# Substitutions in a minibinder against a bacterial cytidyltransferase-like domain-containing protein

Target sequence: MQKRYHVGYIAGVFDLFHKGHLNLLRRAKEQCEYLLVGIVSDEQAIKNKKRSPYVCEQDRKEIVEACRYVDKAFILPYAASGTRDVYKKYHFDVQFSGSDYEHDSYWLEEQAWLRERGADLVFFPYTQSVSSTKLKEKMDDNGKPVLN

Starting binder sequence: NEEEEDEERIRRVRRRGKGLERRKAVAFLKSKILWRRLMEAKSKEEEKRLEKELQKVQKEYRRLRAQ

Co-folded model of the target and the binder:
């Protein structure tokens, strides 16, 4: 059966890979025949959140690429990590984004840019039962004295 | 050769249906063929040509899907 899209793209940190990440990738693969995943580099993640991910970028890529729903994973180059840079290299038909961003002017501008080129950006709802933030908090609590 | 195989695939899809669904199926198949060729391209001239063709077919597919 033909899926809605040929090449789908999604980007993320995917630190401490968990069921929420798995569900996200499964839902994306349900819409496309080939799922491409961009892994946020260690350098970019540090710049964004001022701390390293728990898992290095190469391991995060390898873990994500081992997921049955992922056809290819790659590390987003720090200097060329934007939607348009990825599109120019891989010519995906659709980028998937969470619905939290459907009113965000930046992502609406990226959606328009993609649509001018025959691609699309779609916002789809997802709910995670576990997040990387919750997992990191549990690990820190288990390994740290209780402060204050 | 691979080009002849691609053209035969397109002809087969054209023969199997009609109307909007056939046009969508043809456009989708063409976009997949062009994407594969673009990922395999060996020169910048070939890349530029295939990119233009792919974008044209992707726009057509999206237009057809919206009907």
């Amino acid at each position: 059966m033909q899926k809605r899209y040929h090449v789908g793209y999604i980007a993320g940190v995917f630190d401490l890979f968990h069921k929420g990440h798995l569900n996200l990738l499964r839902r994306a693969k349900e819409q496309c025949e080939y799922l491409l995943v961009g892994i946020v580099s260690d350098e970019q993640a540090i710049k964004n959140k001022k701390r390293s991910p728990y898992v290095c970028e190469q391991d995060r890529k390898e873990i994500v690429e081992a997921c049955r729903y992922v056809d290819k994973a790659f590390i987003l180059p720090y200097a060329a990590s934007g939607t348009r840079d990825v599109y120019k290299k891989y010519h995906f038909d659709v980028q998937f984004s969470g619905s939290d961003y459907e009113h965000d002017s930046y992502w609406l501008e990226e959606q328009a840019w993609l649509r001018e080129r025959g691609a699309d950006l779609v916002f789809f709802p997802y709910t995670q039962s576990v997040s990387s933030t919750k997992l990191k908090e549990k690990m820190d609590d288990n390994g740290k004295p209780v402060l204050n | 050769n691979e080009e002849e195989e691609d053209e035969e695939r397109i002809r087969r899809v054209r023969r199997r249906g009609k109307g909007l669904e056939r046009r969508k199926a043809v456009a989708f198949l063409k976009s997949k063929i062009l994407w594969r060729r673009l990922m395999e391209a060996k020169s910048k001239e070939e890349e530029k040509r295939l990119e233009k063709e792919l974008q044209k077919v992707q726009k057509e597919y999206r237009r057809l899907r919206a009907q």

All structures here, and every gain, loss or lack of change in binding, are computed rather than measured.

## Round 1: S31N and Q58Y

Binder S31, in helix 2, has no steady target contact, while Q58, in helix 3, hydrogen-bonds to target Y87 and D93 and rests against G118. With both replaced, predicted affinity falls sharply. The variant cannot be placed reliably on the target, so its contacts are unknown. Tyrosine may be a poor replacement for glutamine's hydrogen-bonding amide.

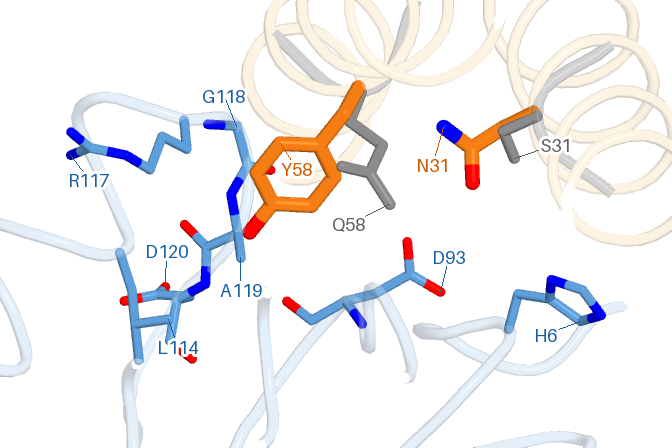
Q58Y and S31N, overlaid on the earlier pose near target H6, D93 and G118, with old side chains gray, new ones orange and target residues blue. Throughout, dashed lines are the polar contacts of just the one model drawn; the text follows the consensus of the predictions, so the two can differ.

## Round 2: S31K and R65K

Lysines replace binder S31 and R65, a helix 3 residue lying against target Y5 and the like-charged R4. The modelled interaction gets much weaker. K31 gains a hydrogen bond to target H6 and a salt bridge to D93, while K65 loses Y5 and stays near R4. These contacts do not readily explain so large a drop.

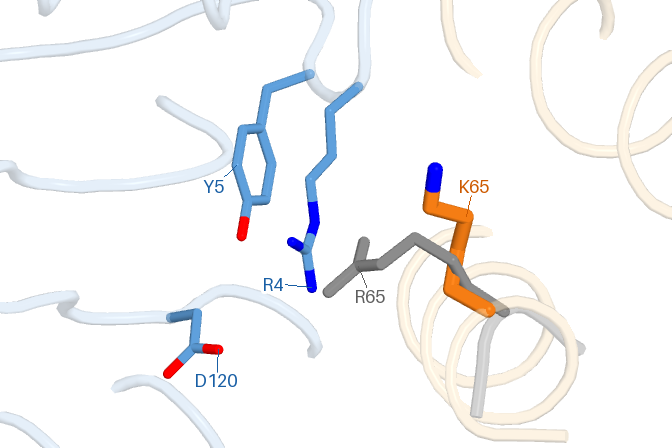
R65K beside target R4, Y5 and D120.

## Round 3: S31Q and Y61Q

Glutamines replace binder S31 and Y61, which hydrogen-bonds from helix 3 to the backbone of target R4. This variant is expected to be a far weaker binder and has no dependable pose. Position 31 may have little room beyond a serine, though losing the tyrosine could also be responsible.

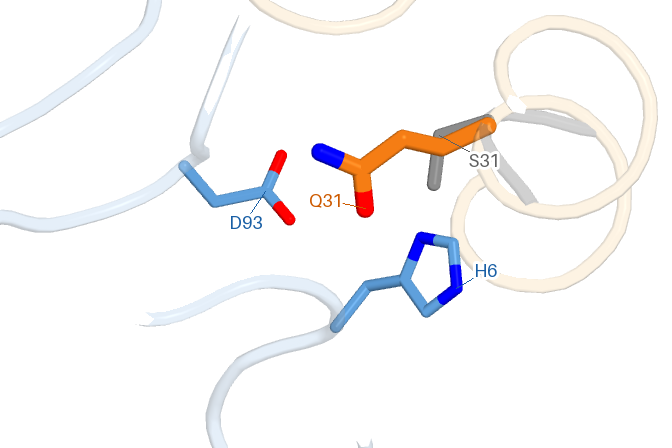
S31Q, overlaid on the earlier pose near target H6 and D93.

## Round 4: L38Q and Q58L

Binder L38, in helix 2, touches target H91, and Q58 hydrogen-bonds to target Y87 and D93. Predicted affinity falls steeply when both change. No trustworthy pose emerges, but leucine's side chain cannot hydrogen-bond and probably suits the polar site at 58 poorly.

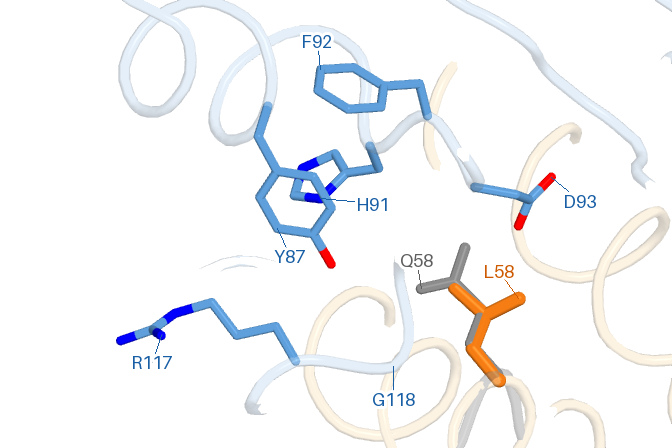
Q58L, overlaid on the earlier pose near target Y87, D93 and G118.

## Round 5: E51A and Q58R

Binder E51 leans on target H91 from helix 3, and Q58 again gives up its amide. The modelled interaction gets stronger, and both substitutions are carried forward. A51 only grazes H91, while R58 hydrogen-bonds to the backbone of target H91 and F92 and lies against D93 and G118. Arginine's long, positive side chain plausibly suits backbone carbonyls beside an aspartate, although E51A may contribute too.

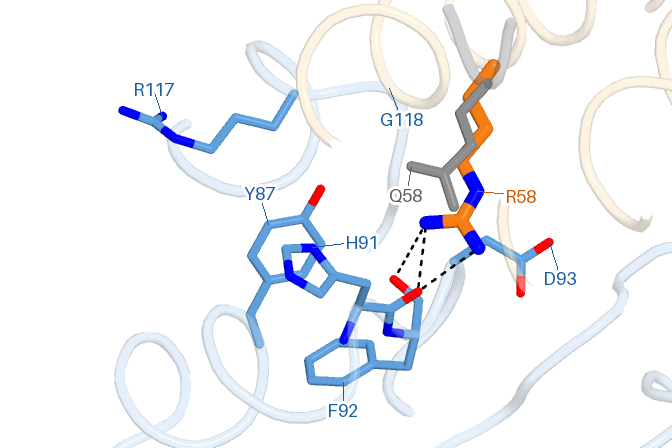
Q58R among target H91, F92, D93 and G118.

## Round 6: G17Y and R62N

Binder G17 is a loop residue without steady target contact. R62, in helix 3, forms a salt bridge with target D120 but also presses against the positive R115. Predicted affinity rises, and this variant becomes the best design so far. N62 hydrogen-bonds to the backbone of target G118, Y17 makes no lasting contact, and binder Y61 loses its bond to target R4. Relief of charge repulsion is a likely reason, though an indirect effect of Y17 is possible.

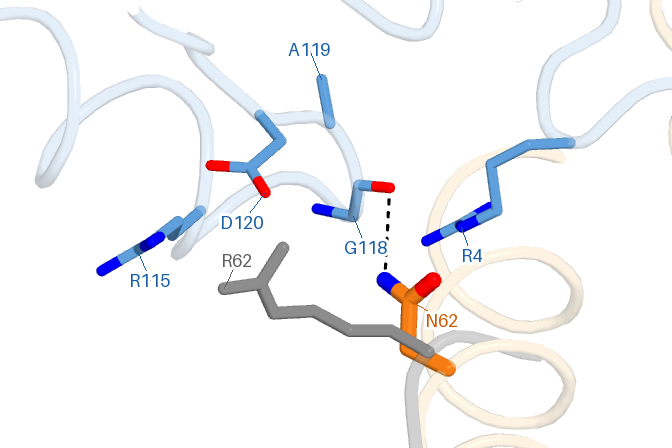
R62N near target R115, G118 and D120.

## Round 7: W35Q and L38F

In helix 2, binder W35 covers target H6, V7 and H91 and hydrogen-bonds to the Y90 backbone, while L38 touches H91. The variant is expected to be a weaker binder than the best design so far. Q35 keeps H6 and the hydrogen bond but loses V7 and H91, and F38 still meets H91. Tryptophan's broad ring probably supplies packing that glutamine cannot.

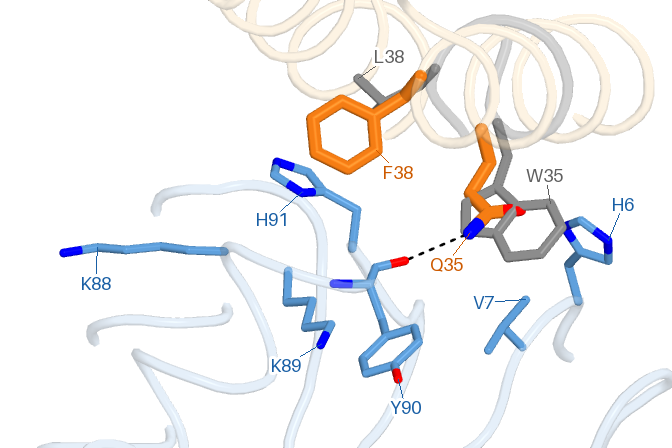
W35Q and L38F near target H6, V7, Y90 and H91.

## Round 8: Y17D and F28L

Binder Y17 has no steady contact, whereas F28, in helix 2, nestles among target Q2, Y5, H6 and E33. These substitutions make the modelled interaction much weaker. D17 also lacks contacts, and L28 retains only Q2. Binder Y61 regains its bond to target R4, but the lost ring packing likely matters more.

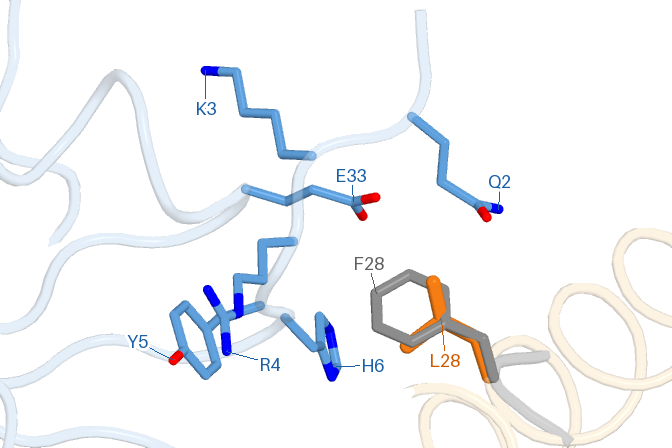
F28L beside target Q2, Y5, H6 and E33.

## Round 9: K32Y and R58Y

Tyrosines replace binder K32, which touches target H6 and pairs with E33 from helix 2, and R58, which bonds to the target's H91 and F92 backbone. A large fall in predicted affinity follows. Y32 keeps H6 without the salt bridge, and Y58 keeps the bond to H91 but merely touches F92. Removing positive charges beside target E33 and D93 may account for this.

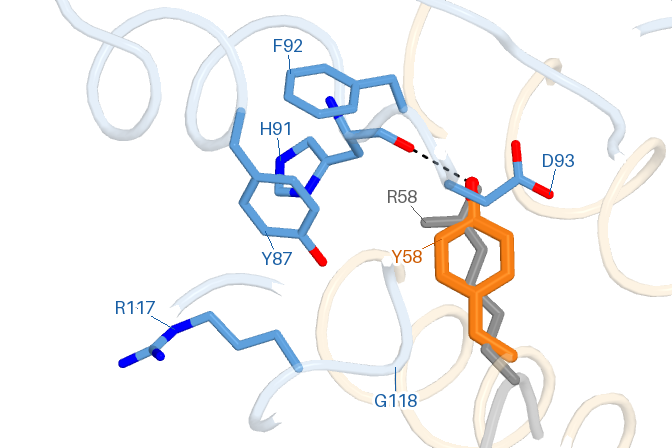
R58Y among target H91, F92, D93 and G118.

## Round 10: F28T and N62M

These substitutions remove binder F28's ring from the target patch around Y5 and H6, and N62's amide from the target G118 backbone. The result is expected to be a much weaker binder. T28 scarcely reaches target Q2, and M62 touches G118 without hydrogen-bonding. Either loss could contribute.

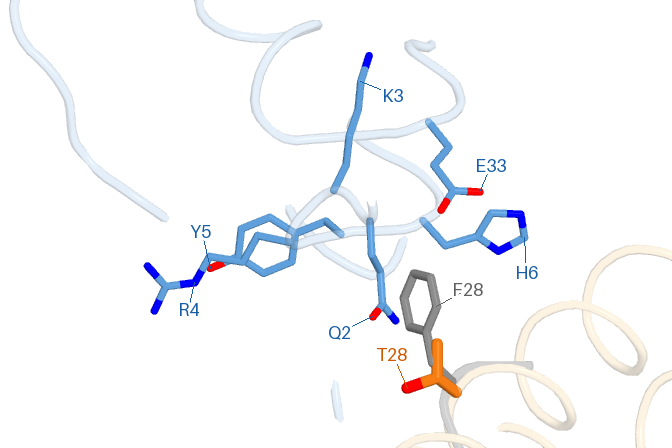
F28T beside target Q2, Y5, H6 and E33.

## Round 11: F28K and K59N

Binder F28 changes along with K59, which hydrogen-bonds from helix 3 to the target E116 backbone and lies along R117. Predicted affinity falls. K28 trades the ring's packing for a hydrogen bond to the target R4 backbone, N59 bonds to the G118 backbone, and binder Q55 takes over E116. New polar contacts may partly offset the missing ring.

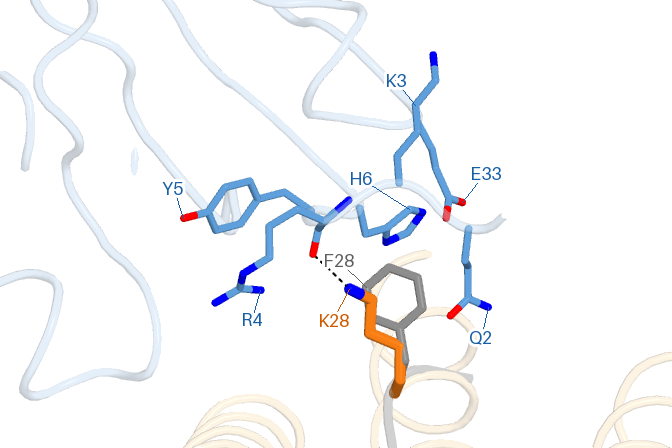
F28K beside target R4, Y5 and H6.

## Round 12: L38A and Q55N

Binder L38 touches target H91, and Q55, in helix 3, rests on target R117. Shortening both leaves predicted affinity about the same, and neither substitution is kept. A38 loses its contact, while N55 keeps R117 and adds a hydrogen bond to target Y87; binder E47 also bonds to H91. Either L38 matters little or the gains balance its loss.

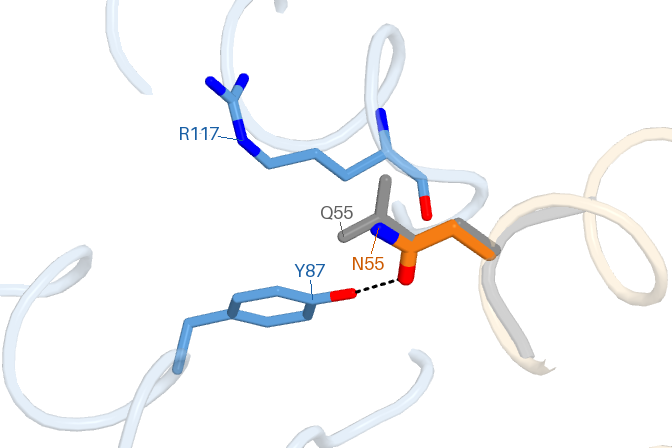
Q55N near target Y87 and R117.

## Round 13: Q55F and N62I

Hydrophobic residues replace binder Q55, next to target R117, and N62, bonded to the target G118 backbone. The modelled interaction gets far weaker. F55 and I62 touch the same partners, but the hydrogen bond is gone, and binder R58 loses its bond to target F92. As round 10 also suggests, position 62 may need a polar group.

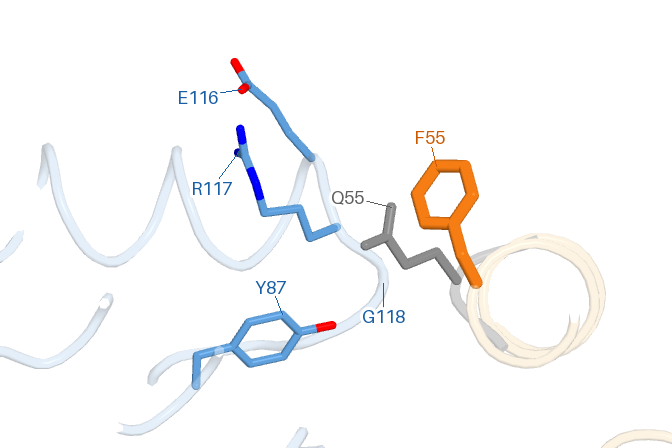
Q55F near target Y87, E116 and R117.

## Round 14: K32F and L54A

Binder K32 forms the salt bridge with target E33, while L54, in helix 3, now only brushes target H91. Predicted affinity drops heavily. F32 touches target H6 alone, A54 has no steady contact, and binder R58 shifts its bonding from target F92 to Y87 and D93. The missing E33 bridge, shared with round 9, is a likely cause.

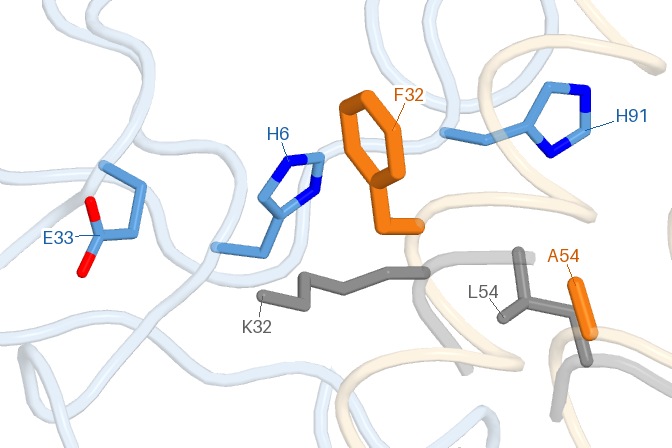
K32F and L54A near target H6, E33 and H91.

## Round 15: F28V and M39L

In helix 2, binder F28 fills the patch by target Y5 and H6, and M39 touches target Y90 and H91. This pair is expected to give a far weaker binder, and its placement is uncertain. Valine is probably too small to stand in for the ring, though M39L's share is unknown.

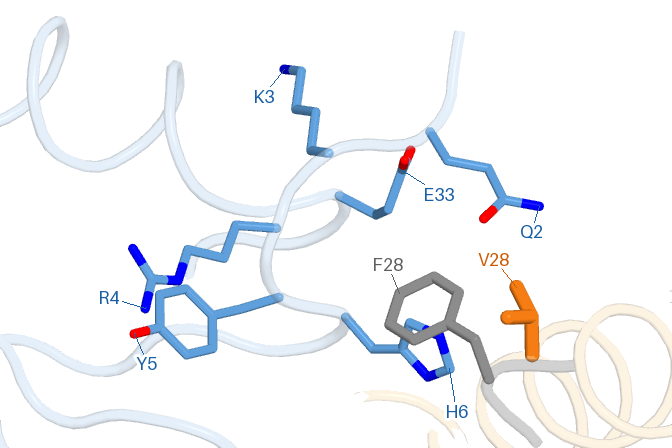
F28V beside target Q2, Y5, H6 and E33.

## Round 16: R58M and Y61M

Methionines replace binder R58, bonded to the target's H91 and F92 backbone, and Y61, now only lightly touching target R4. The modelled interaction gets much weaker, with no reliable pose. Methionine has length but lacks arginine's charge and hydrogen-bond donors, which plausibly matter here.

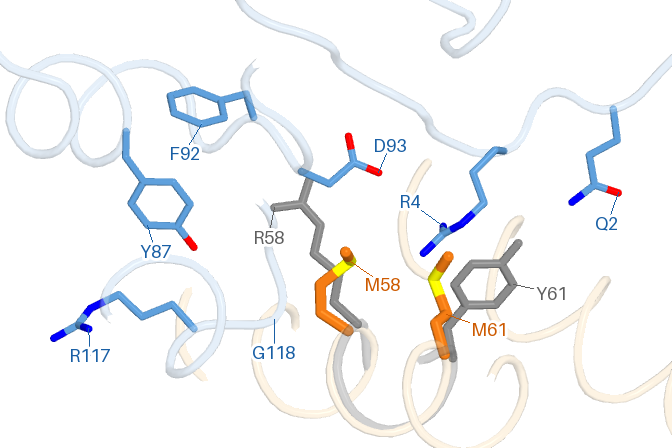
R58M and Y61M, overlaid on the earlier pose near target R4, F92 and D93.

## The final design and what the target favors

The best design overall comes from round 6 and carries G17Y, E51A, Q58R and R62N. It is expected to be a far stronger binder than the starting design, and its interface is modelled with confidence.

Final binder sequence: NEEEEDEERIRRVRRRYKGLERRKAVAFLKSKILWRRLMEAKSKEEEKRLAKELQKVRKEYNRLRAQ

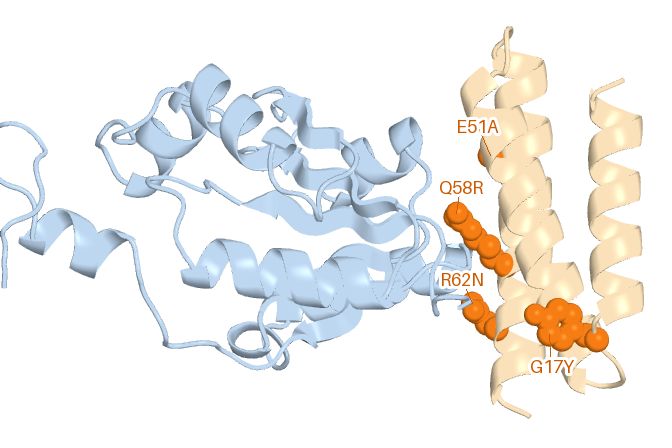
The final complex, with the target pale blue, the binder pale orange and the substituted side chains as orange spheres.

Because substitutions were made in pairs, preferences at single positions are inferences. On binder helix 2, the predictions favor an aromatic ring at 28 against target Q2, Y5, H6 and E33, lysine at 32 to pair with E33, and tryptophan at 35 across H6, V7 and H91.

On helix 3, they favor hydrogen bonds to the target's loop backbone: arginine at 58 for H91 and F92, and a small neutral amide at 62 for G118, with K59 reaching E116. Binder positions 38 and 55 tolerate alanine and asparagine together.

The predictions disfavor giving up the ring at 28 or 35, aromatic residues at 32, tyrosine or hydrophobic residues at 58, and hydrophobic residues at 62. Enlarging binder S31 or replacing Y61 also accompanies large predicted losses, for less certain reasons.